# Side-chain swaps in a minibinder against a Companilactobacillus S-layer protein

The target is an S-layer protein C-terminal domain-containing protein from Companilactobacillus, possibly just one domain of it. Its site consists of several strands and neighboring loops.

Target sequence: MMSTTVFASDVTNDDYAITDEDGNSVTNNLDLDNFGVTVTSSSAQLYDINGNKISASLNQGTSWKTDNERYIGDSVYYRVSTNGYVNSSDVYLYKPINEVIKAMGDKPVVLYNNQGQLIKNSNRALAPGSTWRTDRVITVDHISYYRVSTNEFAVLSDISYVN

Starting minibinder, 88 residues: PELLIEIDALDGESIMRAFYDKEKRVITLERQKGDVVNGLVIFLQSDDVDENIKGAKKEILPGINYMNILSDEQKQQFLDAVEKRLRQ

Computed backbone of the complex, before any changes:
Amino acid sequence: MMSTTVFASDVTNDDYAITDEDGNSVTNNLDLDNFGVTVTSSSAQLYDINGNKISASLNQGTSWKTDNERYIGDSVYYRVSTNGYVNSSDVYLYKPINEVIKAMGDKPVVLYNNQGQLIKNSNRALAPGSTWRTDRVITVDHISYYRVSTNEFAVLSDISYVN
Amino acid sequence: PELLIEIDALDGESIMRAFYDKEKRVITLERQKGDVVNGLVIFLQSDDVDENIKGAKKEILPGINYMNILSDEQKQQFLDAVEKRLRQ
């Protein structure tokens, strides 16, 4: 079980200004509301707030809540414990949801992996008109994808919410 | 599409179905549970019937096993129905 203590008290002079998507100056980190990460690499090394390795790692396929996205040098990190961060290259970021979606159109809906890439050589797709409970949404290059199985996602343009 | 098999699942809530569409060369697996109808299309991409049967079984079996809602006998009945039809 990860620690439930408050944020680390050692945040000193390592904060600095960065430019957000709107051109505004912000600090080198952003709070995240209700996000998680899942480890995609064979192991996710943990780092401290300054980007130094700590003696711990997370196992492939495990999922962890994250509340902070931090820029250290040219890399992006996600906080997964009081003092521990994972490099964004080792995980995918998702927002937990609980919705029912419908495969739209009259053709099978093709599936994407957790990196927003079409799954090559796949022999399977969602049947037209079928409905699916989805528990995660990811955003890759401003496109949203909805999870329908462990590592398979349908793109927003191919589905609608059921209601 | 031609209904190949329909099985009442062990969870007491789900109905599992397989359909075959010869023109489109697909098997469709369906699980109905209440108002949610999962549907998965499996493409038959080879001219070799044995390769299509192998491919269909490869895609069907993990889906069935993941949900663990059919007995071993029901799983075999499901796979046998698909194989029997594809060999025709």

Every structure and binding outcome here is a computational prediction rather than an experimental measurement.

In the starting model, binder strand 4 forms backbone hydrogen bonds with target N123, A125, A127 and T131, while helix 1 contributes a salt bridge. Each candidate is built on the running best, initially this design, and compared with it.

## Candidate 1: D35G+V37L+I42V

Binder D35, in a loop, grazes target T131. On strand 4, V37 hydrogen-bonds to T131 through its backbone, and I42 brushes target N123. The combination scores below the running best. No reliable bound structure emerges, and the three effects cannot be separated.

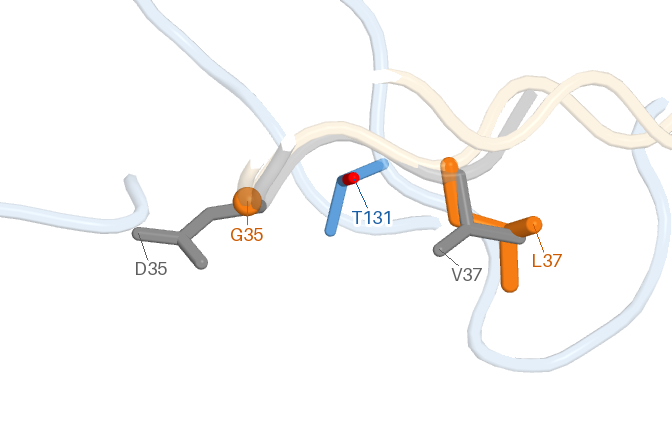
V37L and D35G near target T131, with old side chains in gray, new ones in orange and target residues in blue. Only one of the repeated predictions is pictured each time, with dashes for its possible hydrogen bonds; the text counts only contacts that most of the models share.

## Candidate 2: G39Y

The backbone of binder G39, on strand 4, hydrogen-bonds to target A127 and S130. Tyrosine here is predicted to destabilize the complex greatly. The binder's placement becomes uncertain, perhaps because a rigid aromatic ring is hard to fit so close to the paired backbones.

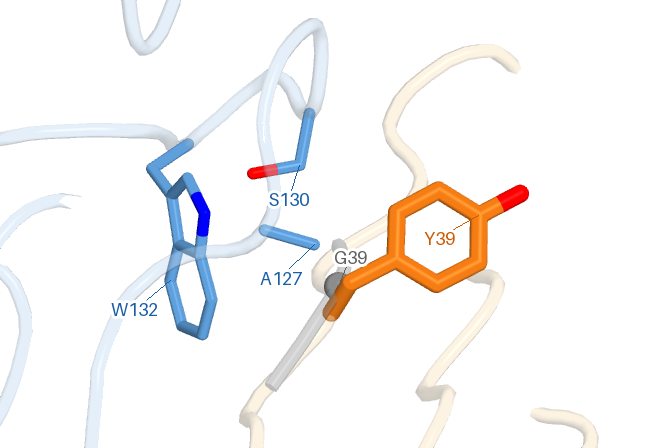
G39Y beside target A127, S130 and W132.

## Candidate 3: E59R

On helix 1, binder E59 rests against target N123 and forms a salt bridge with target R124. The calculation disfavors arginine. It gives no dependable geometry, but the likely cost is replacing an attractive charge pair with two positive charges.

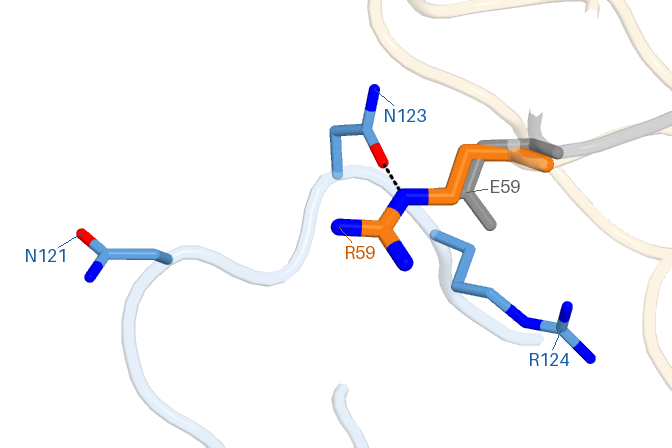
E59R with target N121, N123 and R124.

## Candidate 4: N38R

Binder N38, on strand 4, hydrogen-bonds to the backbone of target T131 and lies against target W132. This swap scores below the running best. The new contacts are unresolved, though arginine is probably too long to reproduce the short amide's hydrogen bond.

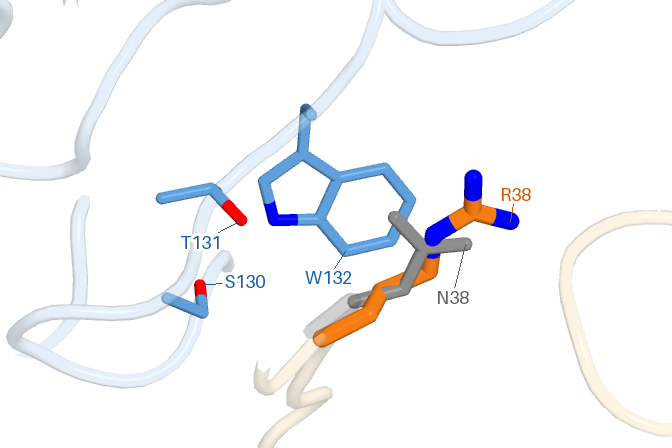
N38R alongside target S130, T131 and W132.

## Candidate 5: V37A+N38Q+F43M

Binder V37 and N38 both engage target T131. Farther along the strand, F43 nestles among target P108, N123, R124 and A125, pairing its backbone with N123. Together the swaps are strongly disfavored, and no trustworthy complex is modelled. Both ends of the strand may lose their fit, but no single swap can be blamed.

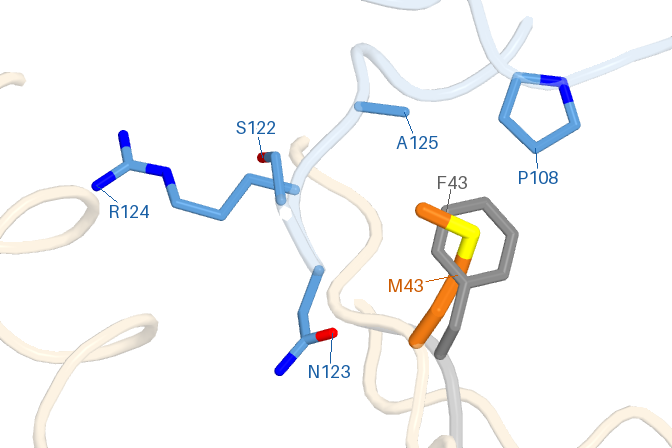
F43M among target P108, N123, R124 and A125.

## Candidate 6: F43N

Here only binder F43 changes, trading the ring that meets target P108 and A125 for a small amide. The candidate scores far below the running best. Its position on the target is unclear; presumably a short polar group cannot replace that broad nonpolar contact.

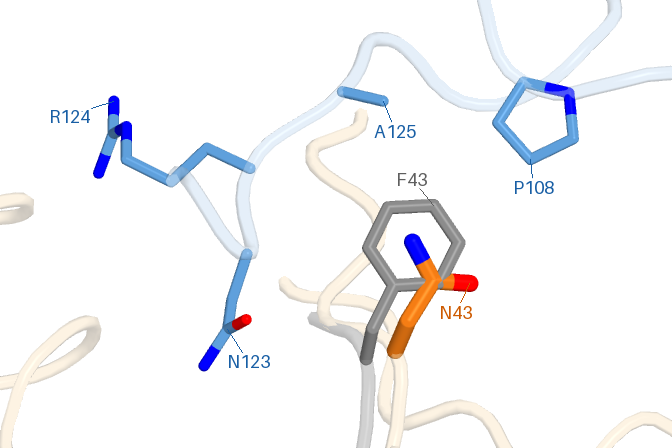
F43N facing target P108, N123, R124 and A125.

## Candidate 7: I42K

Binder I42 makes only glancing contact with target N123. Lysine is predicted to destabilize the complex severely, leaving no convincing bound arrangement. So slight a contact does not explain this. Isoleucine may instead support the binder's own fold or the shape of strand 4.

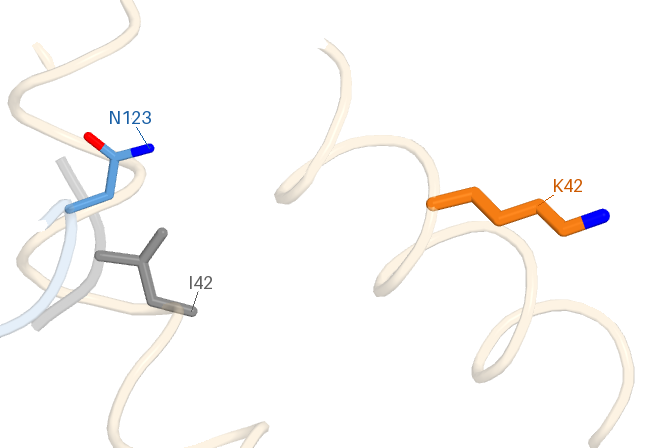
I42K near target N123, with the variant laid onto the earlier design's pose.

## Candidate 8: F43L

Leucine replaces binder F43, whose ring sits against target P108, N123, R124 and A125. The calculation heavily disfavors it and cannot place the binder reliably. Since leucine and asparagine both lose, hydrophobicity alone seems insufficient, and the ring's size or flatness probably matters.

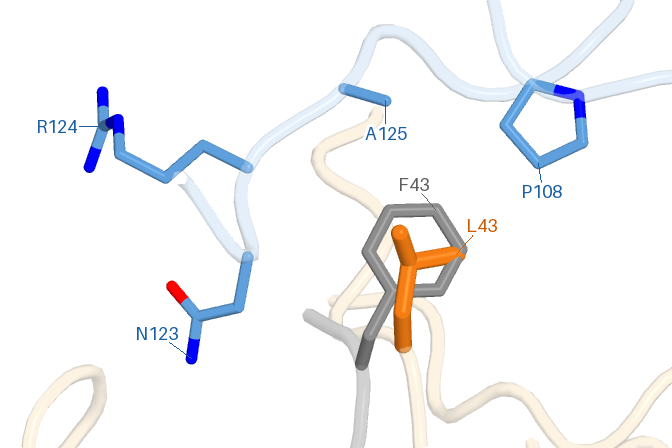
F43L next to target P108, N123, R124 and A125.

## Candidate 9: V41I

Binder V41, on strand 4, touches target P108 and A127 and pairs its backbone with target A125. Isoleucine is predicted to stabilize the complex greatly, so V41I enters the running best.

I41 keeps the same partners, and its extra carbon plausibly fills the space more snugly while retaining the beta branching that suits strands. Elsewhere, binder V36 gains contact with target W132, while binder F43 loses contact with target R124.

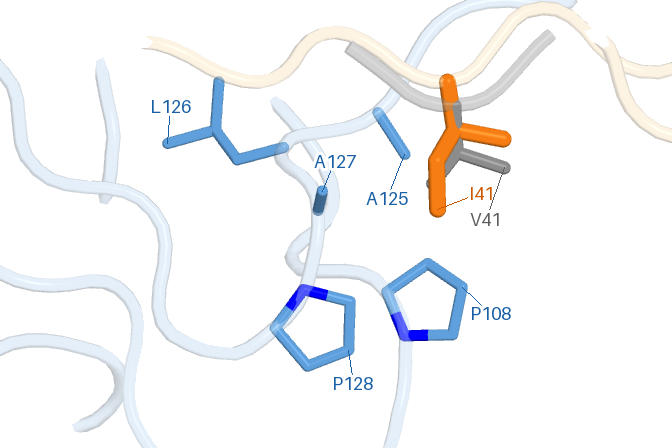
V41I with target P108, A125 and A127.

## Candidate 10: T28M+V36R+I42T

Binder T28, on strand 3, skims target A127, as I42 does target N123. On strand 4, V36 leans against target V100, T131 and W132. The trio scores far below the running best, with no credible bound structure. A charge at V36's largely nonpolar patch could be responsible, as could losing I42, but neither is isolated here.

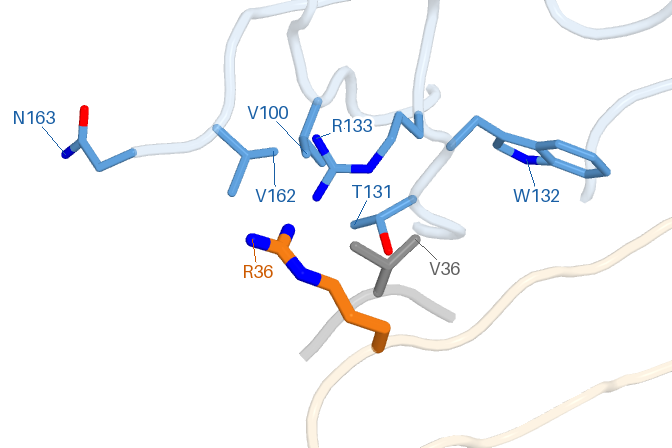
V36R near target V100, T131, W132 and R133.

## Candidate 11: V37N+G39L+I41V

Binder V37 and G39 bond through their backbones to target T131 and A127, respectively, while I41 contacts target P108 and A127. The result is about level with the running best, which stays unchanged.

N37 preserves the bonds to T131. L39 keeps the A127 bond and lies against A127 and target S130, although the hydrogen bond to S130 disappears. V41 no longer reaches P108. Because valine previously scores far below isoleucine, the other swaps may together compensate. Position 39 evidently can accommodate a side chain.

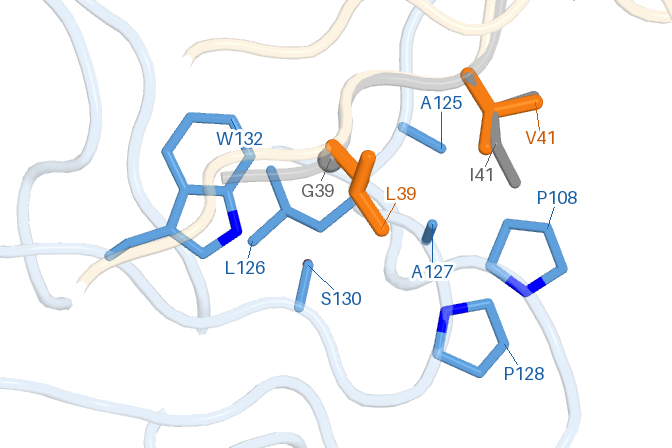
I41V and G39L beside target P108, A125, A127 and S130.

## Candidate 12: V37T+N38S+I42S

Three binder residues become small hydroxyl-bearing ones: V37 at target T131, N38 at target T131 and W132, and I42 on the fringe of target N123. This set is strongly disfavored by the calculation, and its contacts cannot be assigned. Earlier single swaps make positions 38 and 42 plausible culprits, without settling which matters here.

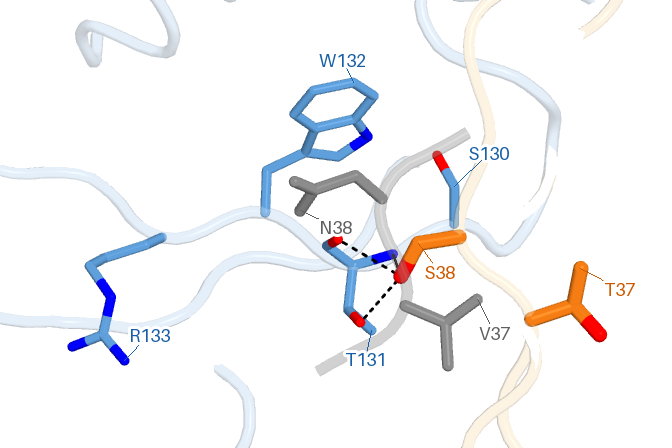
N38S and V37T with target S130, T131, W132 and R133.

## Candidate 13: I41G

Glycine removes the binder I41 side chain that meets target P108 and A127. A large destabilization is predicted, with no well-defined binding mode. Lost packing and a more flexible strand are likely causes, consistent with isoleucine also outranking the smaller valine.

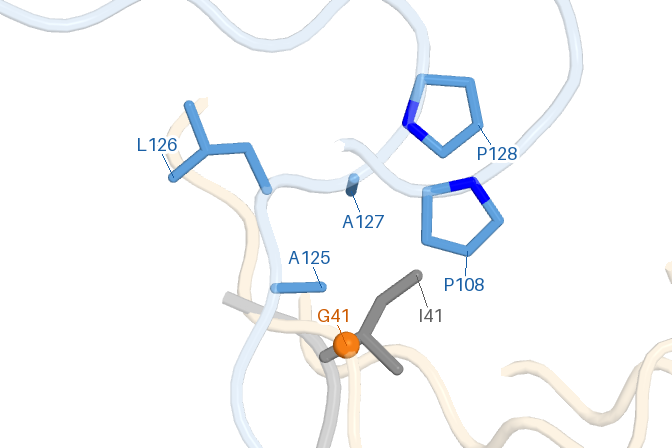
I41G opposite target P108, A125 and A127.

## Candidate 14: Y66D

Binder Y66, on helix 1, has no consistent contact with the target. Aspartate scores above the running best and is carried forward alongside V41I. D66 also lacks a steady partner, so the contacts leave this gain unexplained.

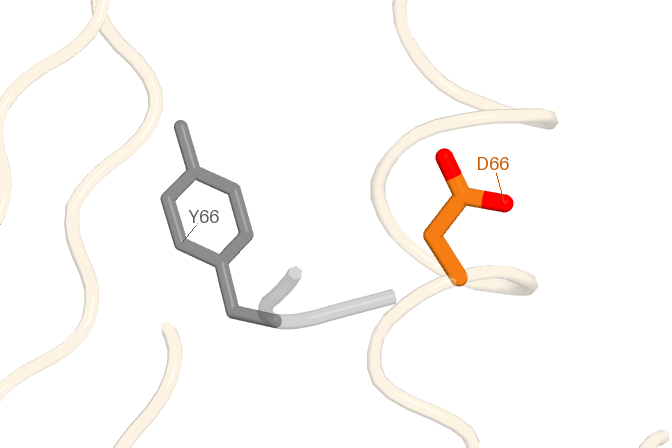
Y66D, with the old binder laid onto the new pose and no target residue close enough to draw.

## Candidate 15: G39Q+L40Y+P62D

Binder G39 hydrogen-bonds to target A127 and S130, its strand neighbor L40 touches target R124, and P62 on helix 1 has no lasting target contact. The calculation strongly favors the combination, and all three swaps join the running best.

Q39 retains the backbone bond to A127 and trades the S130 hydrogen bond for packing against both residues. Y40 spans target R124, L126 and W132 and hydrogen-bonds to target E152, while D62 just grazes R124. Binder E59 gains a hydrogen bond to the backbone of target N123, and binder D66 now bonds to the backbone and side chain of target T150. Tyrosine's ring and hydroxyl offer an appealing explanation, but no candidate isolates their contribution.

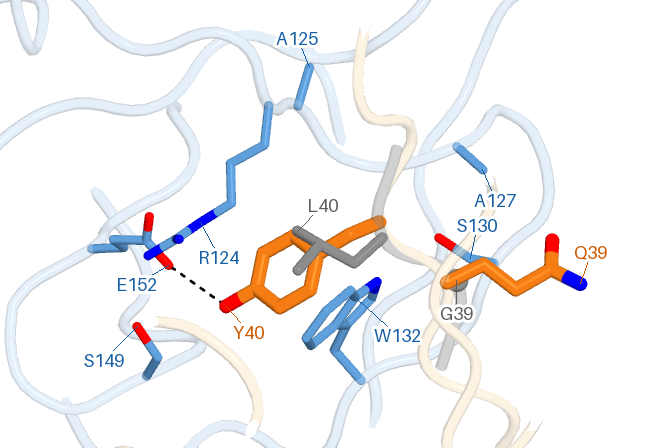
L40Y and G39Q among target R124, A127, S130, W132 and E152.

## The overall best: G39Q+L40Y+V41I+P62D+Y66D

Candidate 15 ranks highest, scoring far above the start with a confidently modelled interface.

Final sequence: PELLIEIDALDGESIMRAFYDKEKRVITLERQKGDVVNQYIIFLQSDDVDENIKGAKKEILDGINDMNILSDEQKQQFLDAVEKRLRQ

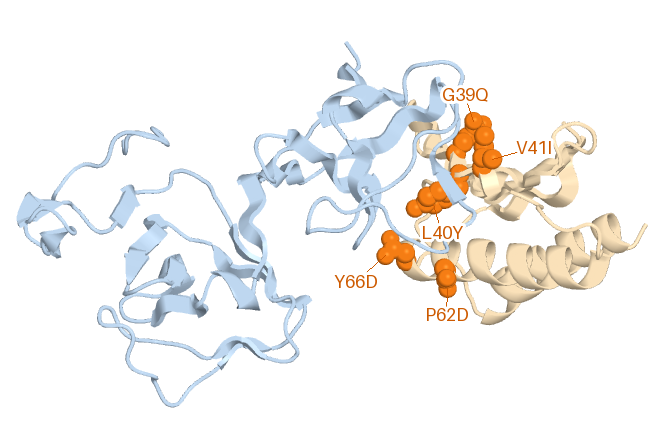
The whole final complex, with the target pale blue, the binder pale orange and side chains that differ from the start as orange spheres.

## What this target wants from a binder

The predictions favor a binder strand, positions 36 to 43, that pairs its backbone with target N123, A125, A127 and T131. The clearest side-chain preferences are isoleucine at 41 and phenylalanine at 43, both against target P108. Asparagine at 38 and nonpolar valine at 36 meet target W132. Glutamine at 39 and tyrosine at 40 are favored as a group with aspartate at 62. Position 37 works mainly through its backbone.

On helix 1, the calculations prefer glutamate at 59, opposite target R124, and aspartate at 66, which reaches target T150 in the final model.

They argue against arginine at 38 or 59, tyrosine at 39, glycine at 41 and smaller replacements for F43. They also favor keeping I42: although it scarcely meets the target, every candidate that changes it scores lower.